Client: How does a binder grip a mostly helical surface where polar and acidic side chains surround a few greasy ones? The target is an AIG1-type G domain-containing protein from Cyprinoidei.

Target sequence: MEEDLRIVLLGKTRSGKSSSGNTILGRNVFIVSNYAGPTTRQCLKERTTTGANDISVIDTPGLFHTAMSEKHLKAEIEKSLQMSAPGAHVFLLVIRLGRFTEEEKNTVKWIQENFGEDVKRFTMLLFTGADHLNKPLEEFLQENHELQTLVADYEGRYHAFNNVENNDQAQVNELLEKINNSVVEINKGYYTTEMFKKTQRKTFMIKLLKIIGVLTLTYVLYKKGRFWQKVTYICKQSY

Starting nanobody: QVQLQESGGGLVQAGGSLRLSCAASGNTLSTSVMGWYRQAPGKEREFVAAIPWDGSTKYADSVKGRFTISRDNAKNTVYLQMNSLKPEDTAVYYCASLVGTYWGQGTQVTVSS

The two are predicted to dock like this:
């Protein structure tokens, strides 16, 4: 039987991504590492065991994982999308509060470039680490201009998890309500493996055209260089 | 807290223009990311446009090229210029703070064919 909701988790290594998956499922099924020990290297799909809501969560390798090439990461993402067949209803882009560094910004940029423009409308931001704040979440966000821009870019679609108490059903139910109202009911569809592959082909073609452009410019400058060398030589020969 | 008051709605013919305003009062940090949403009868409230305080703009695909969001920080006011209006744009338009849960009361925009 097809799931009611298929969630794909995305995020940088150590963002709280796998912990958030455990919180959503209400059980510890995804491996969580606090240090340089084992980290998620392969996508893994887990499903709710209750009959009321049929939810699947697909955990992915952390972005910018030092033990994984970009090619290997893209292959695992494609596998995660296949596991979410016929497609992912929502991506949760997991971001740990307290630091929004160049690495987190590069993660956001990488997702948009590699999943395509359409991925945003299927994506909700999930902030982790709210339990470490000395102030309300909204006050923290309002004081951080880069996070404000990020929230605007995702059209106000965000939620926060306290993963220390991963059996807190209130925060999970609130997340599911937000997903339904701001993503599922608006889109009435899902992000497919074909959409990802289309973006990969488009990105490859753009890269190819840039290489052709560089080679063409290099040839033109080479021809101009030979022209000026020829002019210089002629000038030197005149008496 | 933050109070948001929309104005400028009304009845307009298709192809016409309308300018909505949203006056914000209260904590200026709470107005750092402002935007507009709309809700047609029987539909979910949908995103229209947003403007963070740095002035960058974001638009829903359905309004790109027709609507322009702007802000006047001296007046603490956000605007939505709506051009080339279509009957499909008929809705209650809500001003909102995108960070947090602050909403205005809404202003009705009706586009007649």

Consultant: It has to cover the greasy groups while leaving the polar ones with partners. Every structure and outcome here comes from prediction, with no binding measured. Numbering runs sequentially along each chain, without an antibody scheme.

Client: What about S32W in the nanobody's CDR1? The serine grazes target Q142 and Q148.

Consultant: The calculation has no preference. Tryptophan rests against Q142, apparently to little benefit, so the starting design remains the incumbent.

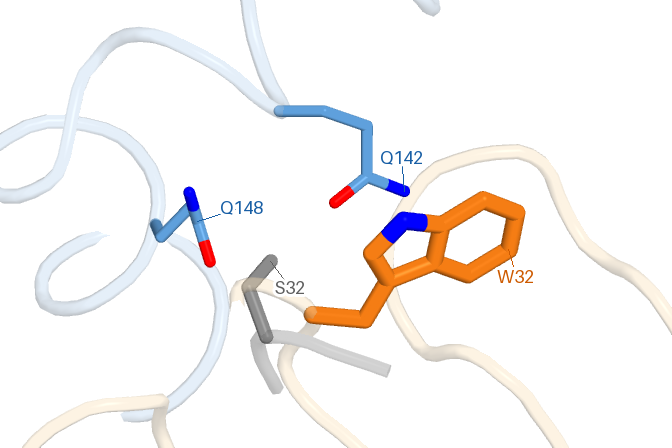
S32W beside target Q142 and Q148, with the old side chain gray, the new one orange and target residues blue. Each close-up shows one of several predicted models, with close polar atoms joined by dashes; the description keeps to bonds found in a majority of the models.

Client: And S56G, at a CDR2 serine with no lasting target contact?

Consultant: It is neutral and is not kept. Glycine makes no steady contact either.

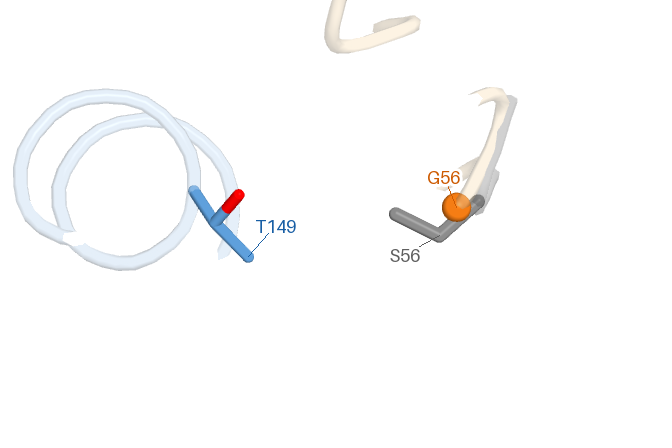
S56G with target T149.

Client: One candidate combines D54Q and K58D in CDR2 with L98F in CDR3. D54 brushes target T149, K58 lies against A152 and forms a salt bridge with D153, and L98 sits on G156.

Consultant: This is strongly disfavored, with no reliable binding mode predicted. Swapping the salt bridge for two facing acids is a plausible cause, but the mutations cannot be separated.

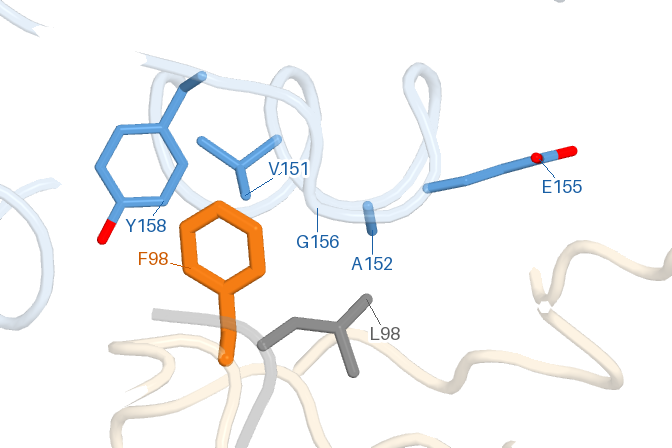
L98F, overlaid on the earlier pose, with target V151, A152, E155, G156 and Y158.

Client: What of L29I in CDR1? The leucine only skims target Q142.

Consultant: The calculation strongly disfavors it and cannot place the nanobody confidently. So faint a contact does not explain that; perhaps branching near the backbone disturbs the loop.

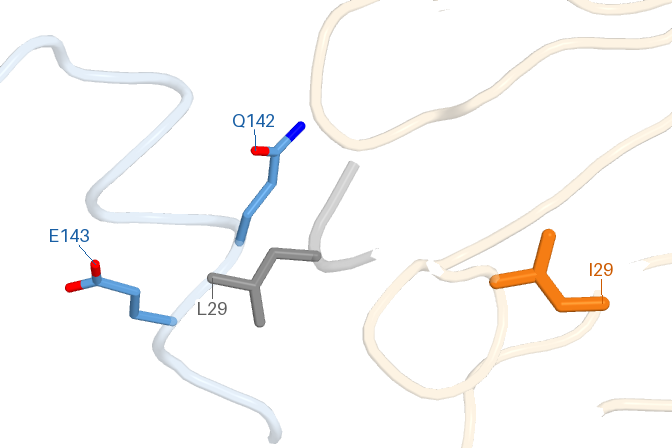
L29I, overlaid on the earlier pose, with target Q142 and E143.

Client: How does D54F fare alone, given the aspartate's light touch on target T149?

Consultant: It too is heavily disfavored, leaving the pose uncertain. Both candidates that remove D54 lose the pose, so it may help shape the CDR2 turn.

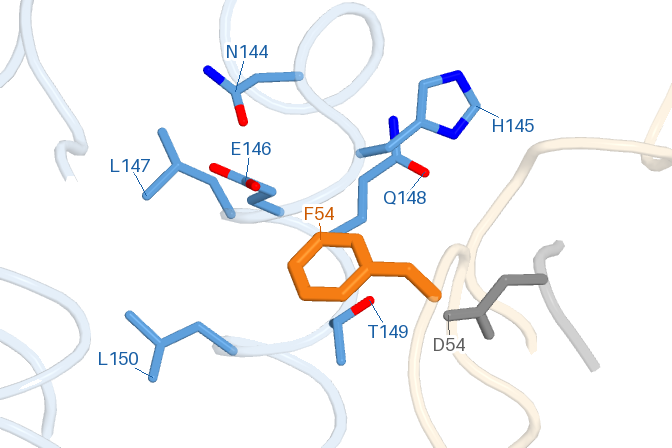
D54F, overlaid on the earlier pose, with target N144 through L150.

Client: Consider S30A and S32E in CDR1 with V99F in CDR3. Both serines graze target Q142, and S32 also Q148. V99 contacts E138, L141, Q142 and V151, with a backbone hydrogen bond to Q142.

Consultant: The set is disfavored by a wide margin, and no dependable pose emerges. An added acid near an acidic surface could contribute, as could the ring's bulk, but neither is isolated.

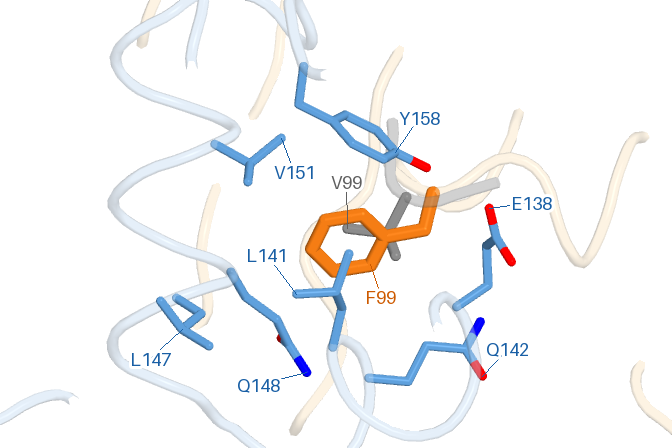
V99F with target E138, L141, Q142, L147, Q148, V151 and Y158.

Client: And V33L in CDR1, where valine rests on target Q148 and A152?

Consultant: The calculation favors it, making it the incumbent. Leucine keeps Q148 and reaches V151, likely burying more nonpolar surface. Binder A50 now meets A152, and the L98 backbone hydrogen-bonds to target Y158.

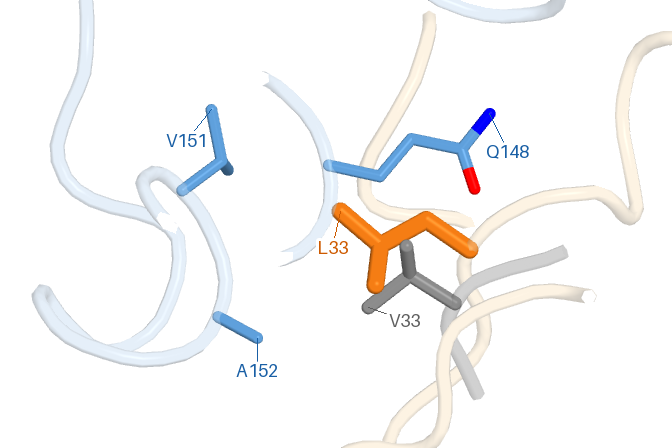
V33L with target Q148, V151 and A152.

Client: Suppose we add S32I, plus G100S and T101V in CDR3. S32 now lies on target Q142 and hydrogen-bonds to Q148. G100 brushes E138 and Y158, and T101 brushes Y158.

Consultant: That is strongly disfavored. I32 loses the hydrogen bond, S100 makes only glancing contacts, and V101 makes no steady ones. Binder V99 gains target V151 and a backbone bond to Y158 but loses E138, and the recent A50 and L98 contacts vanish. The loops may be sitting less well, though no single mutation can be blamed.

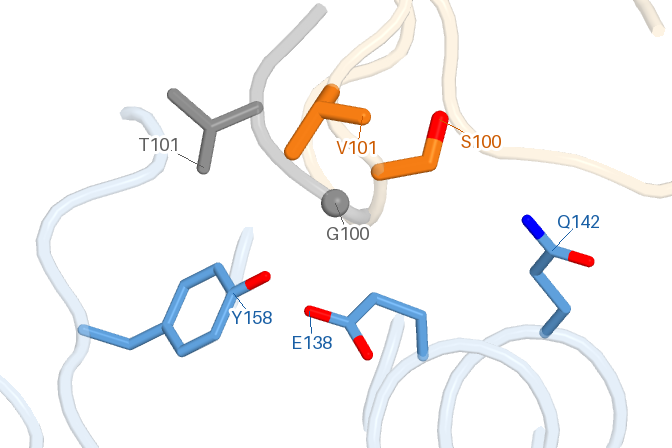
G100S and T101V with target E138, Q142 and Y158.

Client: What about S56D? In the incumbent, that serine just reaches target T149.

Consultant: The calculation is indifferent, so serine stays. Aspartate finds no steady partner, which, as with glycine, suggests a peripheral position.

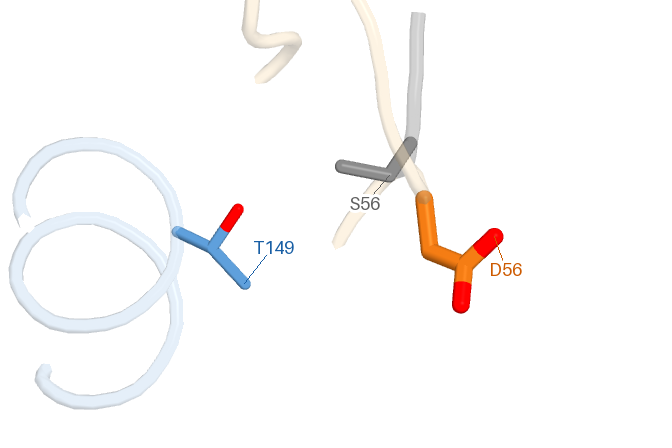
S56D with target T149.

Client: And S32W with L33 present, replacing the serine that contacts target Q142 and bonds to Q148?

Consultant: This time it is favored and carried forward. W32 lies against Q142, the L33 backbone hydrogen-bonds to that glutamine, and binder W53 settles on Q148, although the A50 contact and L98 bond disappear. The same mutation is neutral beside V33, so its value seems to depend on how its neighbor seats the loop.

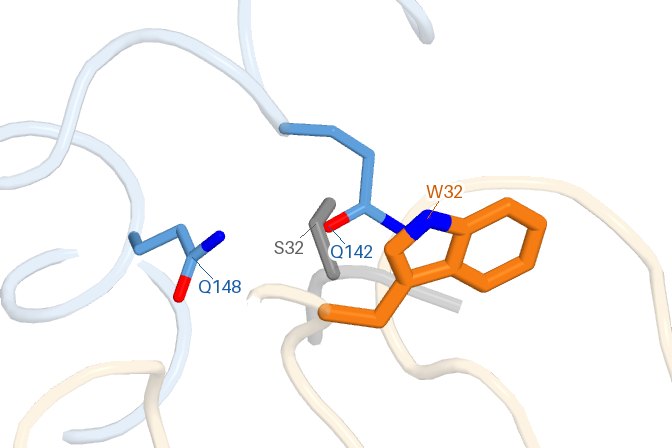
S32W with target Q142 and Q148.

Client: Take W53S in CDR2 with L98I and V99L. W53 covers target H145 and Q148, with a backbone bond to Q148. L98 sits on G156. V99 contacts E138, L141 and Q142, with a backbone bond to Q142.

Consultant: Favored by the calculation, this candidate becomes the incumbent. S53 hydrogen-bonds to Q148 through both backbone and side chain. I98 and L99 each make backbone bonds to Y158, and L99 nestles among L141, Q142, Q148, V151 and Y158, while binder L33 lets go of A152. Fuller packing and better polar pairing probably help, but the credit belongs to the set.

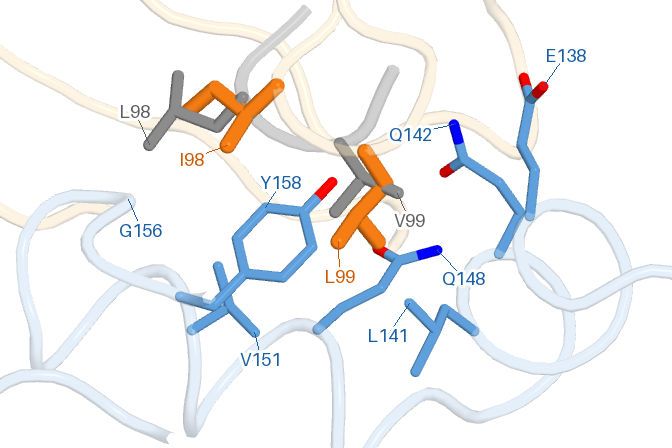
V99L and L98I with target E138, L141, Q142, Q148, V151, G156 and Y158.

Client: What does L99M do to the leucine in that pocket, lined by target L141, Q142, Q148, V151 and Y158?

Consultant: It is disfavored. Methionine keeps L141, V151 and Y158 but loses both glutamines. Binder P52 gains Q148, yet the backbone bonds from L33 to Q142 and I98 to Y158 go. A slender, flexible chain may fill the pocket's width less well.

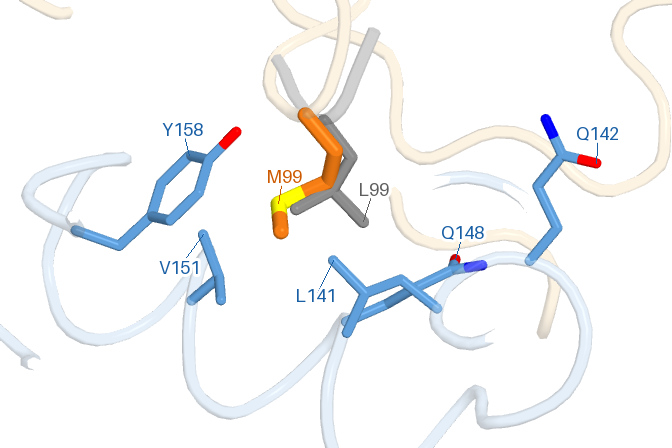
L99M with target L141, Q142, Q148, V151 and Y158.

Client: How about Y59M in CDR2, where tyrosine hardly touches target E155?

Consultant: The calculation rates it about level, so it is not adopted. Methionine has no lasting contact. Binder P52, S53 and K58 pick up target Q148, H145 and E155 respectively, without evident gain.

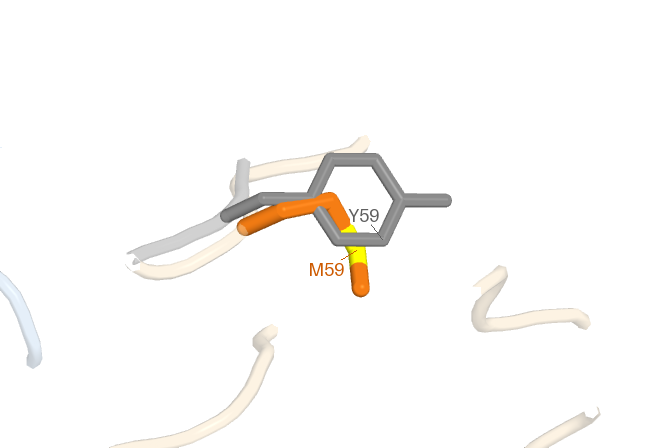
Y59M, with no target residue near enough to draw.

Client: And L99F, in place of the leucine spanning that pocket from target L141 to Y158?

Consultant: It is neither favored nor disfavored, and leucine stays. Phenylalanine keeps all the pocket contacts and the Y158 backbone bond, while binder P52 gains Q148 and S53 bonds to H145. A ring appears to fit here, at least in this design.

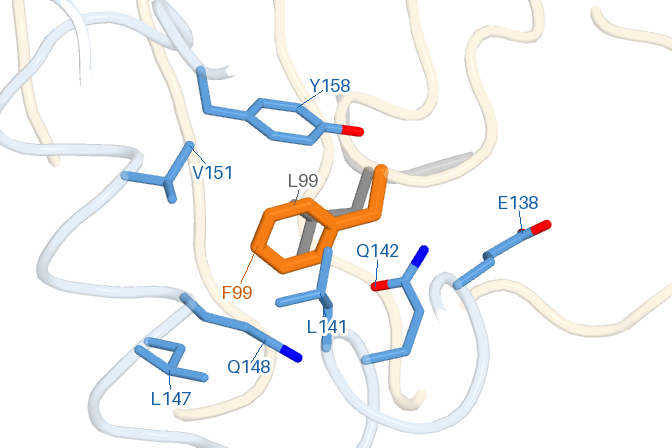
L99F with target E138, L141, Q142, L147, Q148, V151 and Y158.

Client: What about L33R, P52R and I98R together? L33 contacts target Q148 and V151 and bonds to Q142, P52 in CDR2 rests on A152, and the I98 backbone bonds to Y158.

Consultant: The calculation strongly disfavors them and finds no trustworthy pose. Although the target has acids nearby, these long, charged chains probably crowd a largely uncharged patch. Their individual effects are unknown.

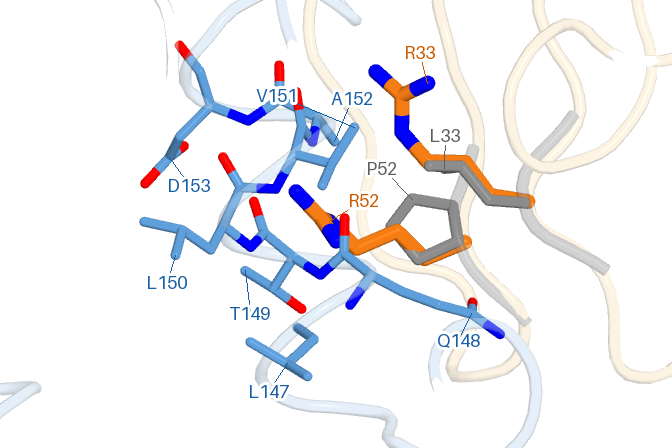
L33R and P52R, overlaid on the earlier pose, with target L147 through D153.

Client: Which design comes out best overall?

Consultant: The one carrying S32W, V33L, W53S, L98I and V99L. It is strongly favored over the start, with a confidently predicted interface.

Its sequence: QVQLQESGGGLVQAGGSLRLSCAASGNTLSTWLMGWYRQAPGKEREFVAAIPSDGSTKYADSVKGRFTISRDNAKNTVYLQMNSLKPEDTAVYYCASILGTYWGQGTQVTVSS

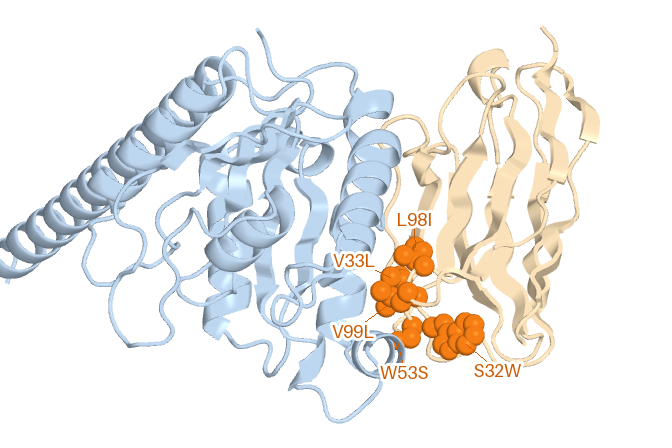
The whole final complex, with the target pale blue, the binder pale orange and the side chains that differ from the start as orange spheres.

Client: So what does this target want from a binder?

Consultant: The predictions favor broad hydrophobic side chains over target L141, V151 and Y158: leucine at binder 33, and leucine or phenylalanine at 99. With L33 present, they favor tryptophan at 32 against Q142.

Polar partners surround that core in the favored model. Binder S53 and the T31 backbone bond to Q148, the L33 backbone to Q142, and the backbones of 98 and 99 to Y158. Small A50 and P52 cover A152, and K58 pairs with D153. From the framework, Y37 and F47 engage E155, while E44 lies against N181 and E185.

Positions 56 and 59 tolerate the changes tried, without predicted gain. The calculation argues against methionine at 99, isoleucine at 29 and phenylalanine at 54. On the weaker evidence of combined mutations, it also discourages arginines in the core and reversing the charge at 58.